A helical minibinder for a GYD domain protein

A lone phenylalanine stands out at this site. It is the only aromatic residue on a helical surface rich in alanine and glycine, with a few longer side chains scattered among them. That surface belongs to our target, a GYD domain-containing protein from Chloroflexota, and we approach it with a minibinder of 77 residues.

Here is the target, which may be one domain of the full protein: MTTYISFLSFTEQGIKTIKDLPARIAAGRQAFEGNGGKLLNYHLTLGSQDAVVVYEFPDDETAARMALAQAGIGNLRATAMRAFTEAEIPGILNGMP

And here is the starting binder: SILGQIAFYAIYGQGMLKVLLKKGVEVSEEDVRRMNELVEIVKRGVAPEEAEEKLRELMRFYDKFARLFEEYERRSQ

This is the structural model for those sequences.
């Protein structure tokens, strides 16, 4: 499993129907699970971004497909980052001189 | 765009269906077969003249699956 963090910005369409957001999150959580993933955290945020989400998928191809499909509905724009958990840090550093 | 919406409802709807089946929620064999068929149609490419019809059908499945999840969660509490 590979961890991702995405910063979300709602589009005009997404804001116009913002009252649907709880239903979107609930449906998205199930869709993630059905695609081999898991929505770990969802946070509505203040400032330059509208939400931050932490999630898992088995590989980058699956994560990319889910992100492109989400962009296709037009409710948000996302910037996705491959993230490493705290538990993964020692393994990364083990290769350091 | 309409093709982007089609992609969303196909991918996310199919994911929701898979979870419904895994949890033992009753979904008719016809709905399962048709949803899987729609996903294959989308993968091959939806003809422009068919796009609105396919989108409506995909949205109907997505809405149905969302309602089934709401019922499932309500009865599990």
């Amino acid at each position: 499993m590979t961890t991702y963090i995405s910063f979300l910005s709602f589009t005009e369409q997404g804001i116009k129907t913002i009252k649907d957001l709880p239903a979107r999150i609930a449906a998205g959580r199930q869709a993630f699970e059905g695609n081999g993933g898991k929505l770990l955290n969802y946070h509505l945020t203040l400032g330059s971004q509208d939400a931050v989400v932490v999630y898992e998928f088995p590989d980058d191809e699956t994560a990319a497909r889910m992100a492109l499909a989400q962009a296709g509905i037009g409710n948000l724009r996302a910037t996705a980052m491959r993230a490493f958990t705290e538990a993964e840090i020692p393994g990364i550093l083990n290769g350091m001189p | 765009s309409i093709l982007g919406q089609i992609a969303f409802y196909a991918i996310y709807g199919q994911g929701m269906l898979k979870v419904l089946l895994k949890k033992g929620v009753e979904v008719s064999e016809e709905d399962v077969r048709r949803m899987n068929e729609l996903v294959e149609i989308v993968k091959r490419g939806v003809a422009p003249e068919e796009a609105e019809e396919k989108l409506r059908e995909l949205m109907r499945f997505y809405d149905k699956f969302a309602r089934l999840f709401e019922e499932y969660e309500r009865r599990s509490q």

All the structures and binding effects we discuss are computed, and none is measured.

The binder's first helix makes most of the starting contacts. Its Phe8 lies against the target's Ala69, Gln70 and Ile73, its Tyr9 also meets Ile73, and its Tyr12 reaches that target phenylalanine, Phe32. The third helix adds a contact from Phe69 to the target's Gln30. At each step we mutate the best design so far, which we call the reference, and compare the two. Mutations are always in the binder.

Step 1. We begin with F69Y and E73K, and the design ranks far lower. In the reference, the binder's Phe69 rests on the target's Gln30, and Glu73 just brushes the same residue. The mutations add a hydroxyl to the ring and reverse a charge, and the model can no longer place the binder with confidence. Lysine may be unwelcome near the target's Arg29, but we cannot separate the two effects.

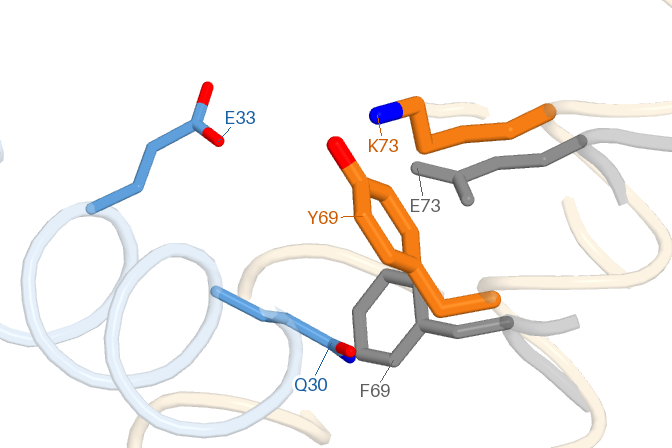
F69Y and E73K beside the target's Gln30 and Glu33, with old side chains in gray, new ones in orange and target residues in blue. Only one of the repeated predictions is pictured each time, with dashes for its possible hydrogen bonds; the discussion ignores those that don't recur across predictions.

Step 2. With I11L and Y12L, binding is predicted to be much worse. The binder's Ile11 normally leans on the target's Arg65 and Ala69. Tyr12 fits among the target's Ala31, Phe32, Met66, Ala69 and Gln70, and hydrogen-bonds to the backbone of Met66. No reliable pose emerges for the double leucine. Leucine has neither the reach nor the hydroxyl of tyrosine, a plausible cause, although the altered branching at position 11 may matter too.

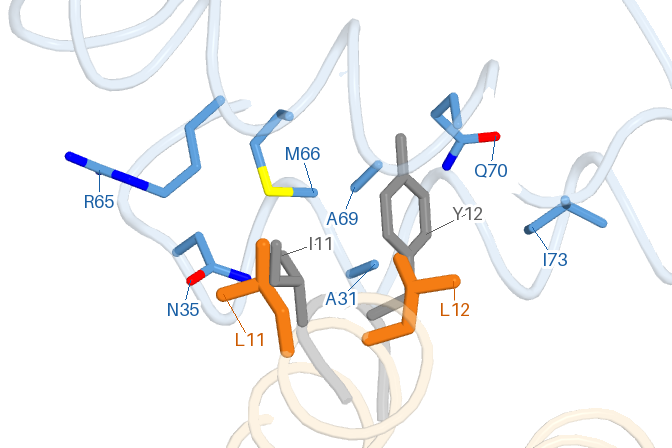
Y12L and I11L with target residues including Ala31, Arg65, Met66, Ala69 and Gln70.

Step 3. Next come Y12F and E73R, which the model makes far less likely to bind. Phenylalanine keeps the ring of Tyr12 but lacks the hydroxyl that bonds to the target's Met66 backbone. Arginine puts a positive charge where Glu73 grazes the target's Gln30. The pose becomes uncertain. It is tempting to blame the hydroxyl, but remember that step 1 also makes position 73 positive and also fares badly.

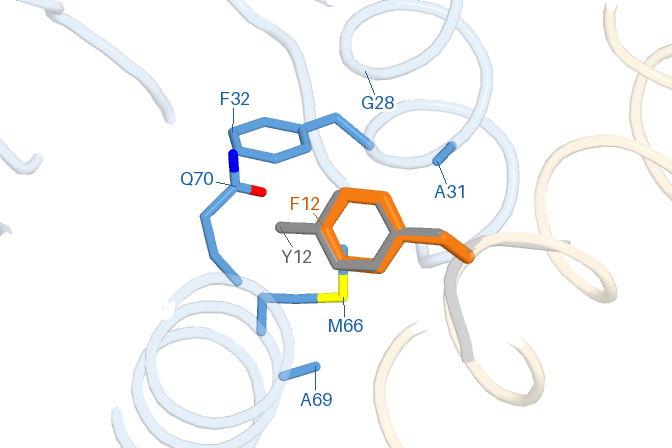
Y12F among the target's Gly28, Ala31, Phe32, Met66, Ala69 and Gln70.

Step 4. Y12D together with K18Y is predicted to be very harmful. Aspartate puts a short, charged group into the largely nonpolar space that Tyr12 fills, where shedding its water would probably be costly. Meanwhile a bulky ring replaces the flexible Lys18, which lies over the target's Gly34. We get no trustworthy complex in which to examine either change.

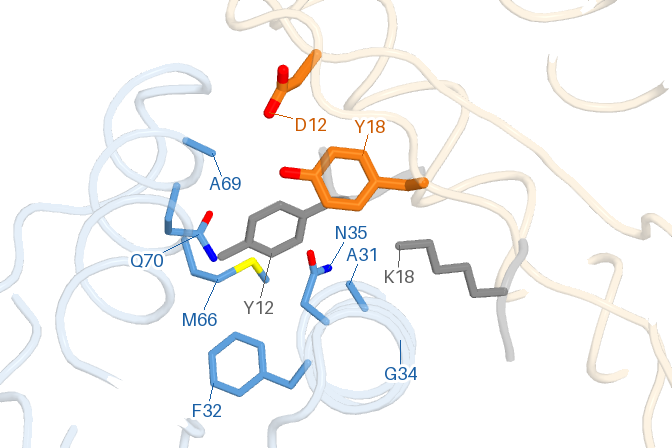
Y12D and K18Y overlaid on the reference pose, near the target's Ala31, Phe32, Gly34 and Met66.

Step 5. We try Q5T and E73S, and expect a much weaker binder. The binder's Gln5 touches the target's Ile73 and makes a backbone-to-backbone hydrogen bond with Gly72. Thr5 keeps that bond and adds another to the Gly72 backbone, but loses Ile73. On the third helix, Ser73 gives up the faint contact with the target's Gln30. These modest differences do not readily explain so large a drop.

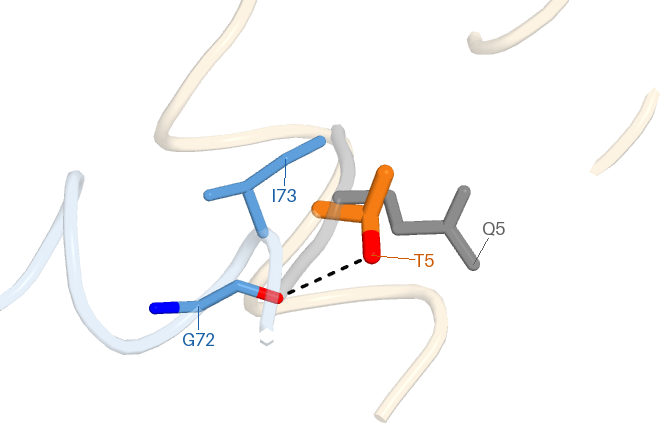
Q5T beside the target's Gly72 and Ile73.

Step 6. The pair S1T and I11V ranks lower. Serine or threonine, the binder's first residue only skims the target's Gly72. The visible difference is at position 11, where valine, one carbon smaller than isoleucine, still meets the target's Ala69 but no longer Arg65. That lost packing is the likelier cause, and we keep the starting design.

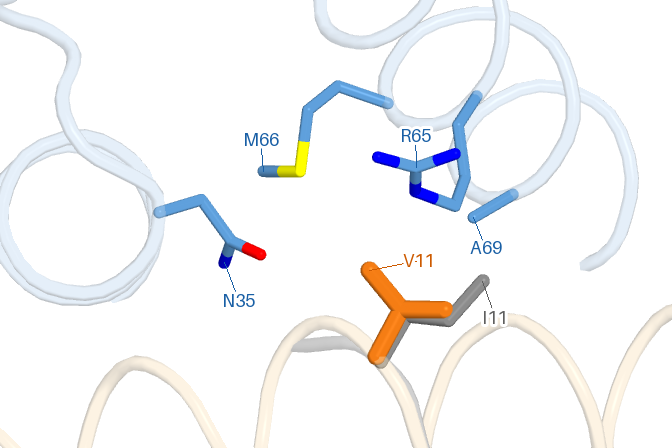
I11V with the target's Asn35, Arg65, Met66 and Ala69.

Step 7. Now V19A and F69T: this design is predicted to bind better. The binder's Val19 contacts the target's Gln30 and Glu33, whereas Ala19 keeps only Gln30. Thr69 holds the Gln30 contact of the old phenylalanine and adds the target's Ala26. Notice also that the binder's Lys23, which is unchanged, now forms a salt bridge with the target's Glu33. Smaller side chains may let the helices settle closer, though neither mutation can take the credit alone. We carry both forward in the new reference.

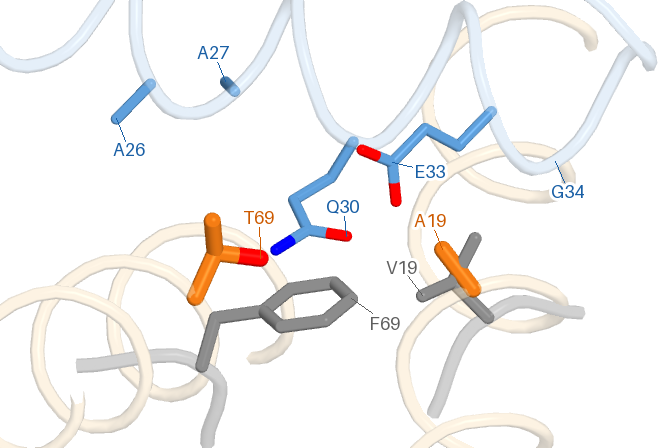
V19A and F69T with the target's Ala26, Ala27, Gln30, Glu33 and Gly34.

Step 8. Adding I11Y and M16T sends the design far down the ranking. Tyr11 keeps the target's Arg65 but loses Ala69. The binder's Met16 stretches across the target's Ala27, Gln30 and Ala31, and the shorter Thr16 reaches only Gln30. Both mutations thus give up contact with alanines, the kind of surface that suits a nonpolar side chain. A new hydrogen bond from the binder's Thr69 to Gln30 apparently cannot compensate.

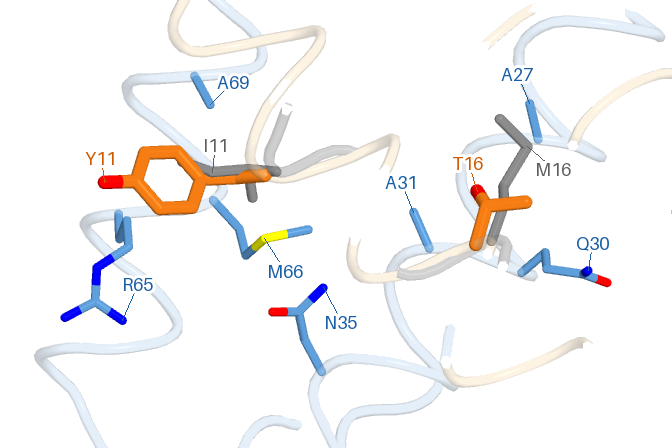
I11Y and M16T with target residues including Ala27, Gln30, Ala31, Arg65 and Ala69.

Step 9. For Q5N and A19I, the prediction is much weaker binding. In this reference, Gln5 has only glancing contact with the target's Gly72 and Ile73, while Ala19 sits against Gln30. The variant has no dependable pose. Isoleucine is larger than either the alanine or the original valine and may crowd the target helix, though the shortened side chain at position 5 could contribute.

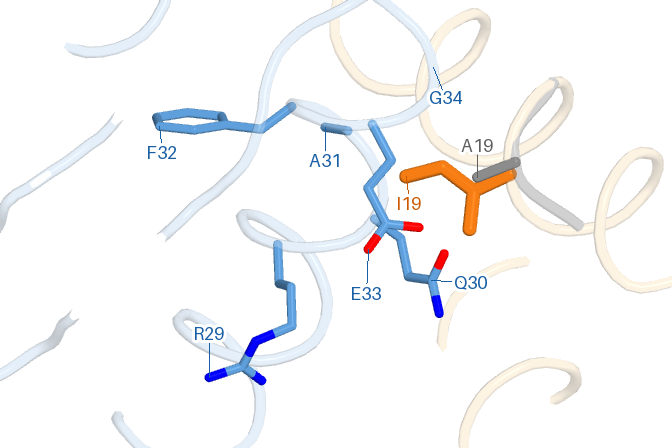
A19I overlaid on the reference pose, facing the target's helix from Arg29 to Gly34.

Step 10. Q5E and M16Y make the design much less likely to bind, by the model. Glutamate adds a charge where Gln5 skims the target's Gly72 and Ile73. Tyrosine sets a rigid ring where Met16 follows the target's Ala27, Gln30 and Ala31, and the model finds no convincing arrangement. Taken with step 8, this suggests that position 16 needs both length and flexibility.

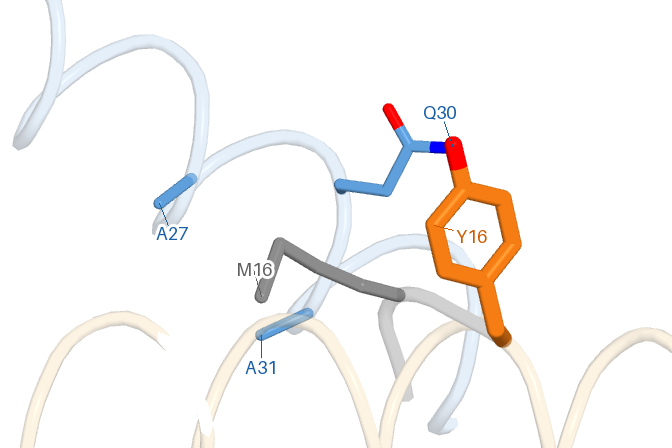
M16Y beside the target's Ala27, Gln30 and Ala31.

Step 11. We turn to K18R and E73Y, which together are predicted to be harmless, ranking about level with the reference. Arg18 stays on the target's Gly34, as lysine does, and adds a hydrogen bond to its backbone. Tyr73 trades the glutamate's slight contacts with the target's Ala26 and Arg29 for packing against Gln30. The new contacts bring no net gain, so neither mutation is kept.

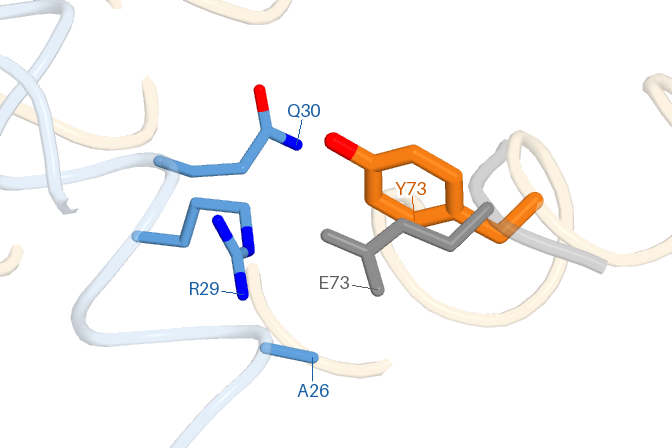
E73Y with the target's Ala26, Arg29 and Gln30.

Step 12. The combination of K18P and Y62N ranks far below the reference. The binder's Lys18 covers the target's Gly34, and Tyr62 only just reaches Ala27. After mutation, the binder's placement is unresolved. Proline lacks the backbone NH that a helix needs, so it may distort the main binding helix. Losing the large Tyr62 might also loosen the binder's own fold.

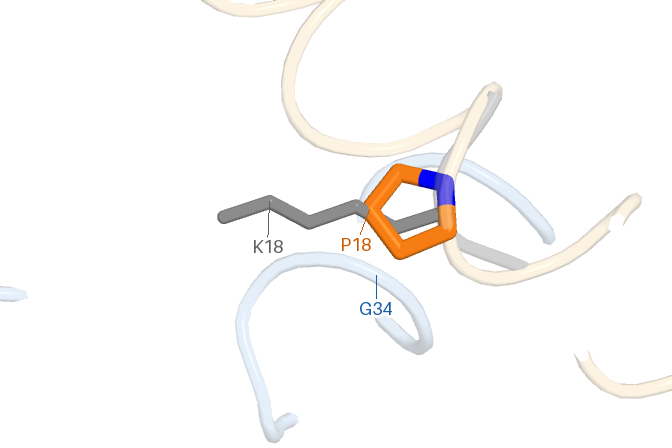
K18P overlaid on the reference pose, next to the target's Gly34.

Step 13. With A19T and T69V, we expect a stronger binder. Thr19 keeps alanine's contact with the target's Gln30 and adds hydrogen bonding to the backbone at Gln30 and Gly34. It is about the size of the original valine, but carries a hydroxyl. Val69 makes the opposite exchange, hydroxyl for methyl, and stays against the target's Ala26 and Gln30. The binder's Glu73 also now lies along the target's Arg29 and hydrogen-bonds to Gln30. Each position plausibly has better-matched chemistry, but we see only their joint effect. This design becomes the reference.

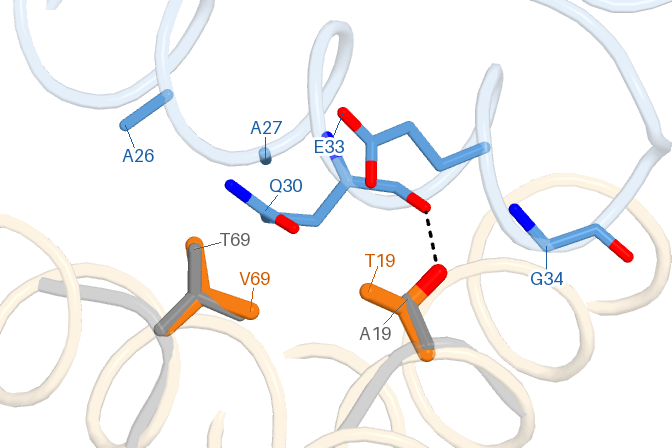
A19T and T69V with the target's Ala26, Ala27, Gln30, Glu33 and Gly34.

Step 14. G15A and K23S are predicted to do serious harm. The binder's Gly15 lightly touches the target's Gln30, Ala31, Gly34 and Asn35, while Lys23 pairs with Glu33. Serine cannot make that salt bridge, and where two helices pass this closely, even alanine's methyl may be too much. The model does not settle on a complex.

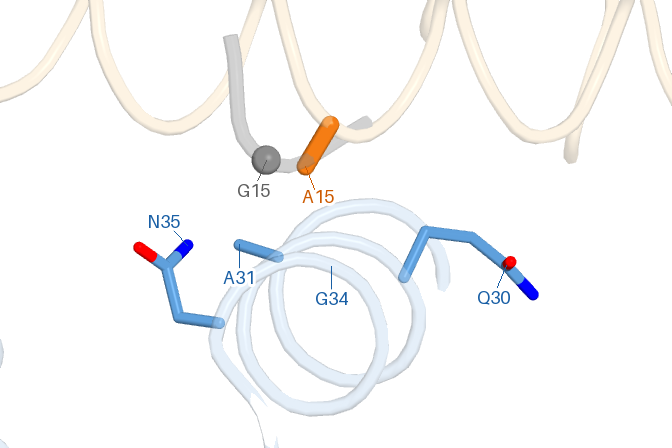
G15A facing the target's Gln30, Ala31, Gly34 and Asn35.

Step 15. Y12E with Y62F gives a design expected to bind far worse, again without a credible pose. By now Tyr12 also contacts the target's Gly28, alongside its earlier partners. Glutamate brings a charge into that pocket and cannot donate the hydrogen bond to the target's Met66. Since position 62 keeps its ring and has only marginal contact with the target's Ala27 to lose, Y12E is the stronger suspect.

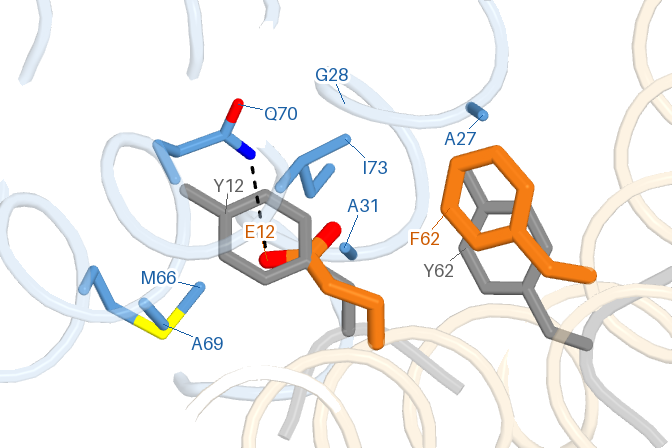
Y12E and Y62F with target residues including Ala27, Gly28, Ala31, Met66 and Gln70.

Step 16. When we introduce I11T and Y12K, the ranking falls sharply. Threonine makes position 11 smaller and more polar where it meets the target's Arg65 and Ala69. Lysine is long and can donate a hydrogen bond, but offers a charge in place of the flat ring beside the target's Phe32 and Met66. The pose is too uncertain to read. Across these variants, neither charge appears to suit position 12.

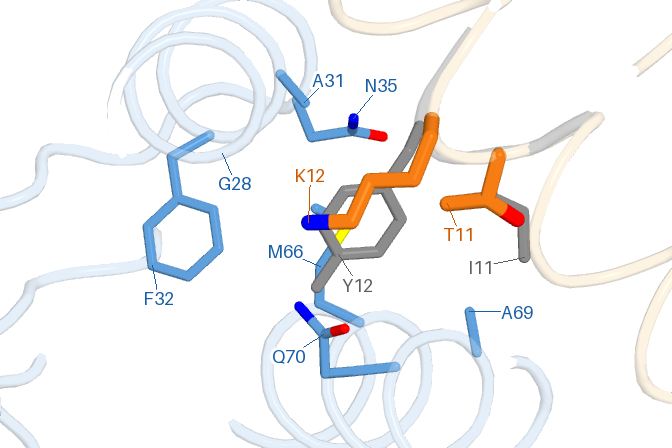
Y12K and I11T overlaid on the reference pose, near the target's Phe32, Asn35, Met66 and Ala69.

Step 17. K18S and K23S yield a predicted weaker binder. Ser18 still touches the target's Gly34, but Ser23 has no lasting contact, so the salt bridge to Glu33 is gone. The binder's Glu73 gains packing on the target's Gln30, seemingly too little in return. Compare this with step 14: here K23S comes with an intact pose and a smaller loss, which points toward G15A as the greater problem there.

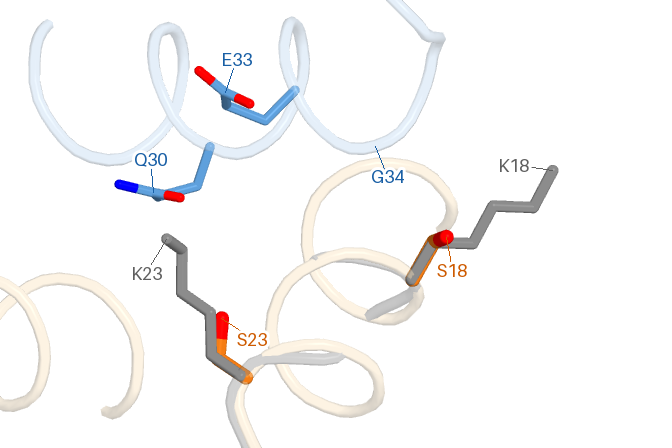
K18S and K23S with the target's Gln30, Glu33 and Gly34.

Step 18. I11A and G15A leave the design far less likely to bind, according to the model, and with no well-defined pose. Alanine removes most of the side chain that Ile11 lays on the target's Arg65 and Ala69. At position 15 it adds bulk opposite the target's Ala31 and Gly34. Too little in one place and too much in the other is a reasonable reading, though neither is tested alone.

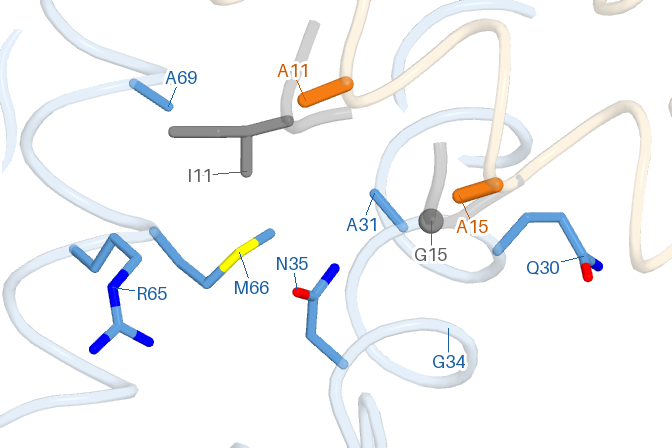
G15A and I11A with target residues including Ala31, Gly34, Asn35, Arg65 and Ala69.

The best design overall is therefore the one from step 13, which differs from the start by V19T and F69V. It ranks higher than the starting design, and the model is confident of its interface.

Its sequence is: SILGQIAFYAIYGQGMLKTLLKKGVEVSEEDVRRMNELVEIVKRGVAPEEAEEKLRELMRFYDKFARLVEEYERRSQ

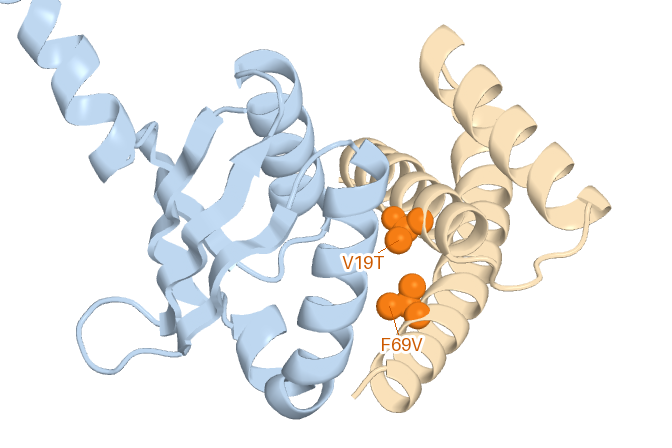
The whole final complex, with the target in pale blue, the binder in pale orange and the side chains that differ from the start as orange spheres.

So what does this target want? With the caution that our mutations all come in pairs, the predictions favor a first helix anchored by Tyr12, its ring among the target's Ala31, Phe32 and Met66 and its hydroxyl on the Met66 backbone. Around it they favor Ile11 against the target's Arg65 and Ala69, a long, flexible Met16 over Ala27 and Ala31, and glycine at position 15. The binder's Phe8 and Tyr9 cover the target's Ile73, but are never varied.

Further along, the predictions favor a small hydrogen-bond donor, threonine, at binder position 19, and a compact valine at 69 against the target's Ala26 and Gln30. Lysine or arginine appears to suit position 18. Opposite charges complete the edge: the binder's Lys23 pairs with the target's Glu33, and in the final model its Glu73 forms a salt bridge with Arg29 while its Glu70 rests on the target's Ala23.

What the predictions counsel against is replacing the binder's Tyr12, adding bulk at 15, putting a large side chain at 19, shortening 11, 16 or 23, placing proline in the binding helix, or making position 73 positive.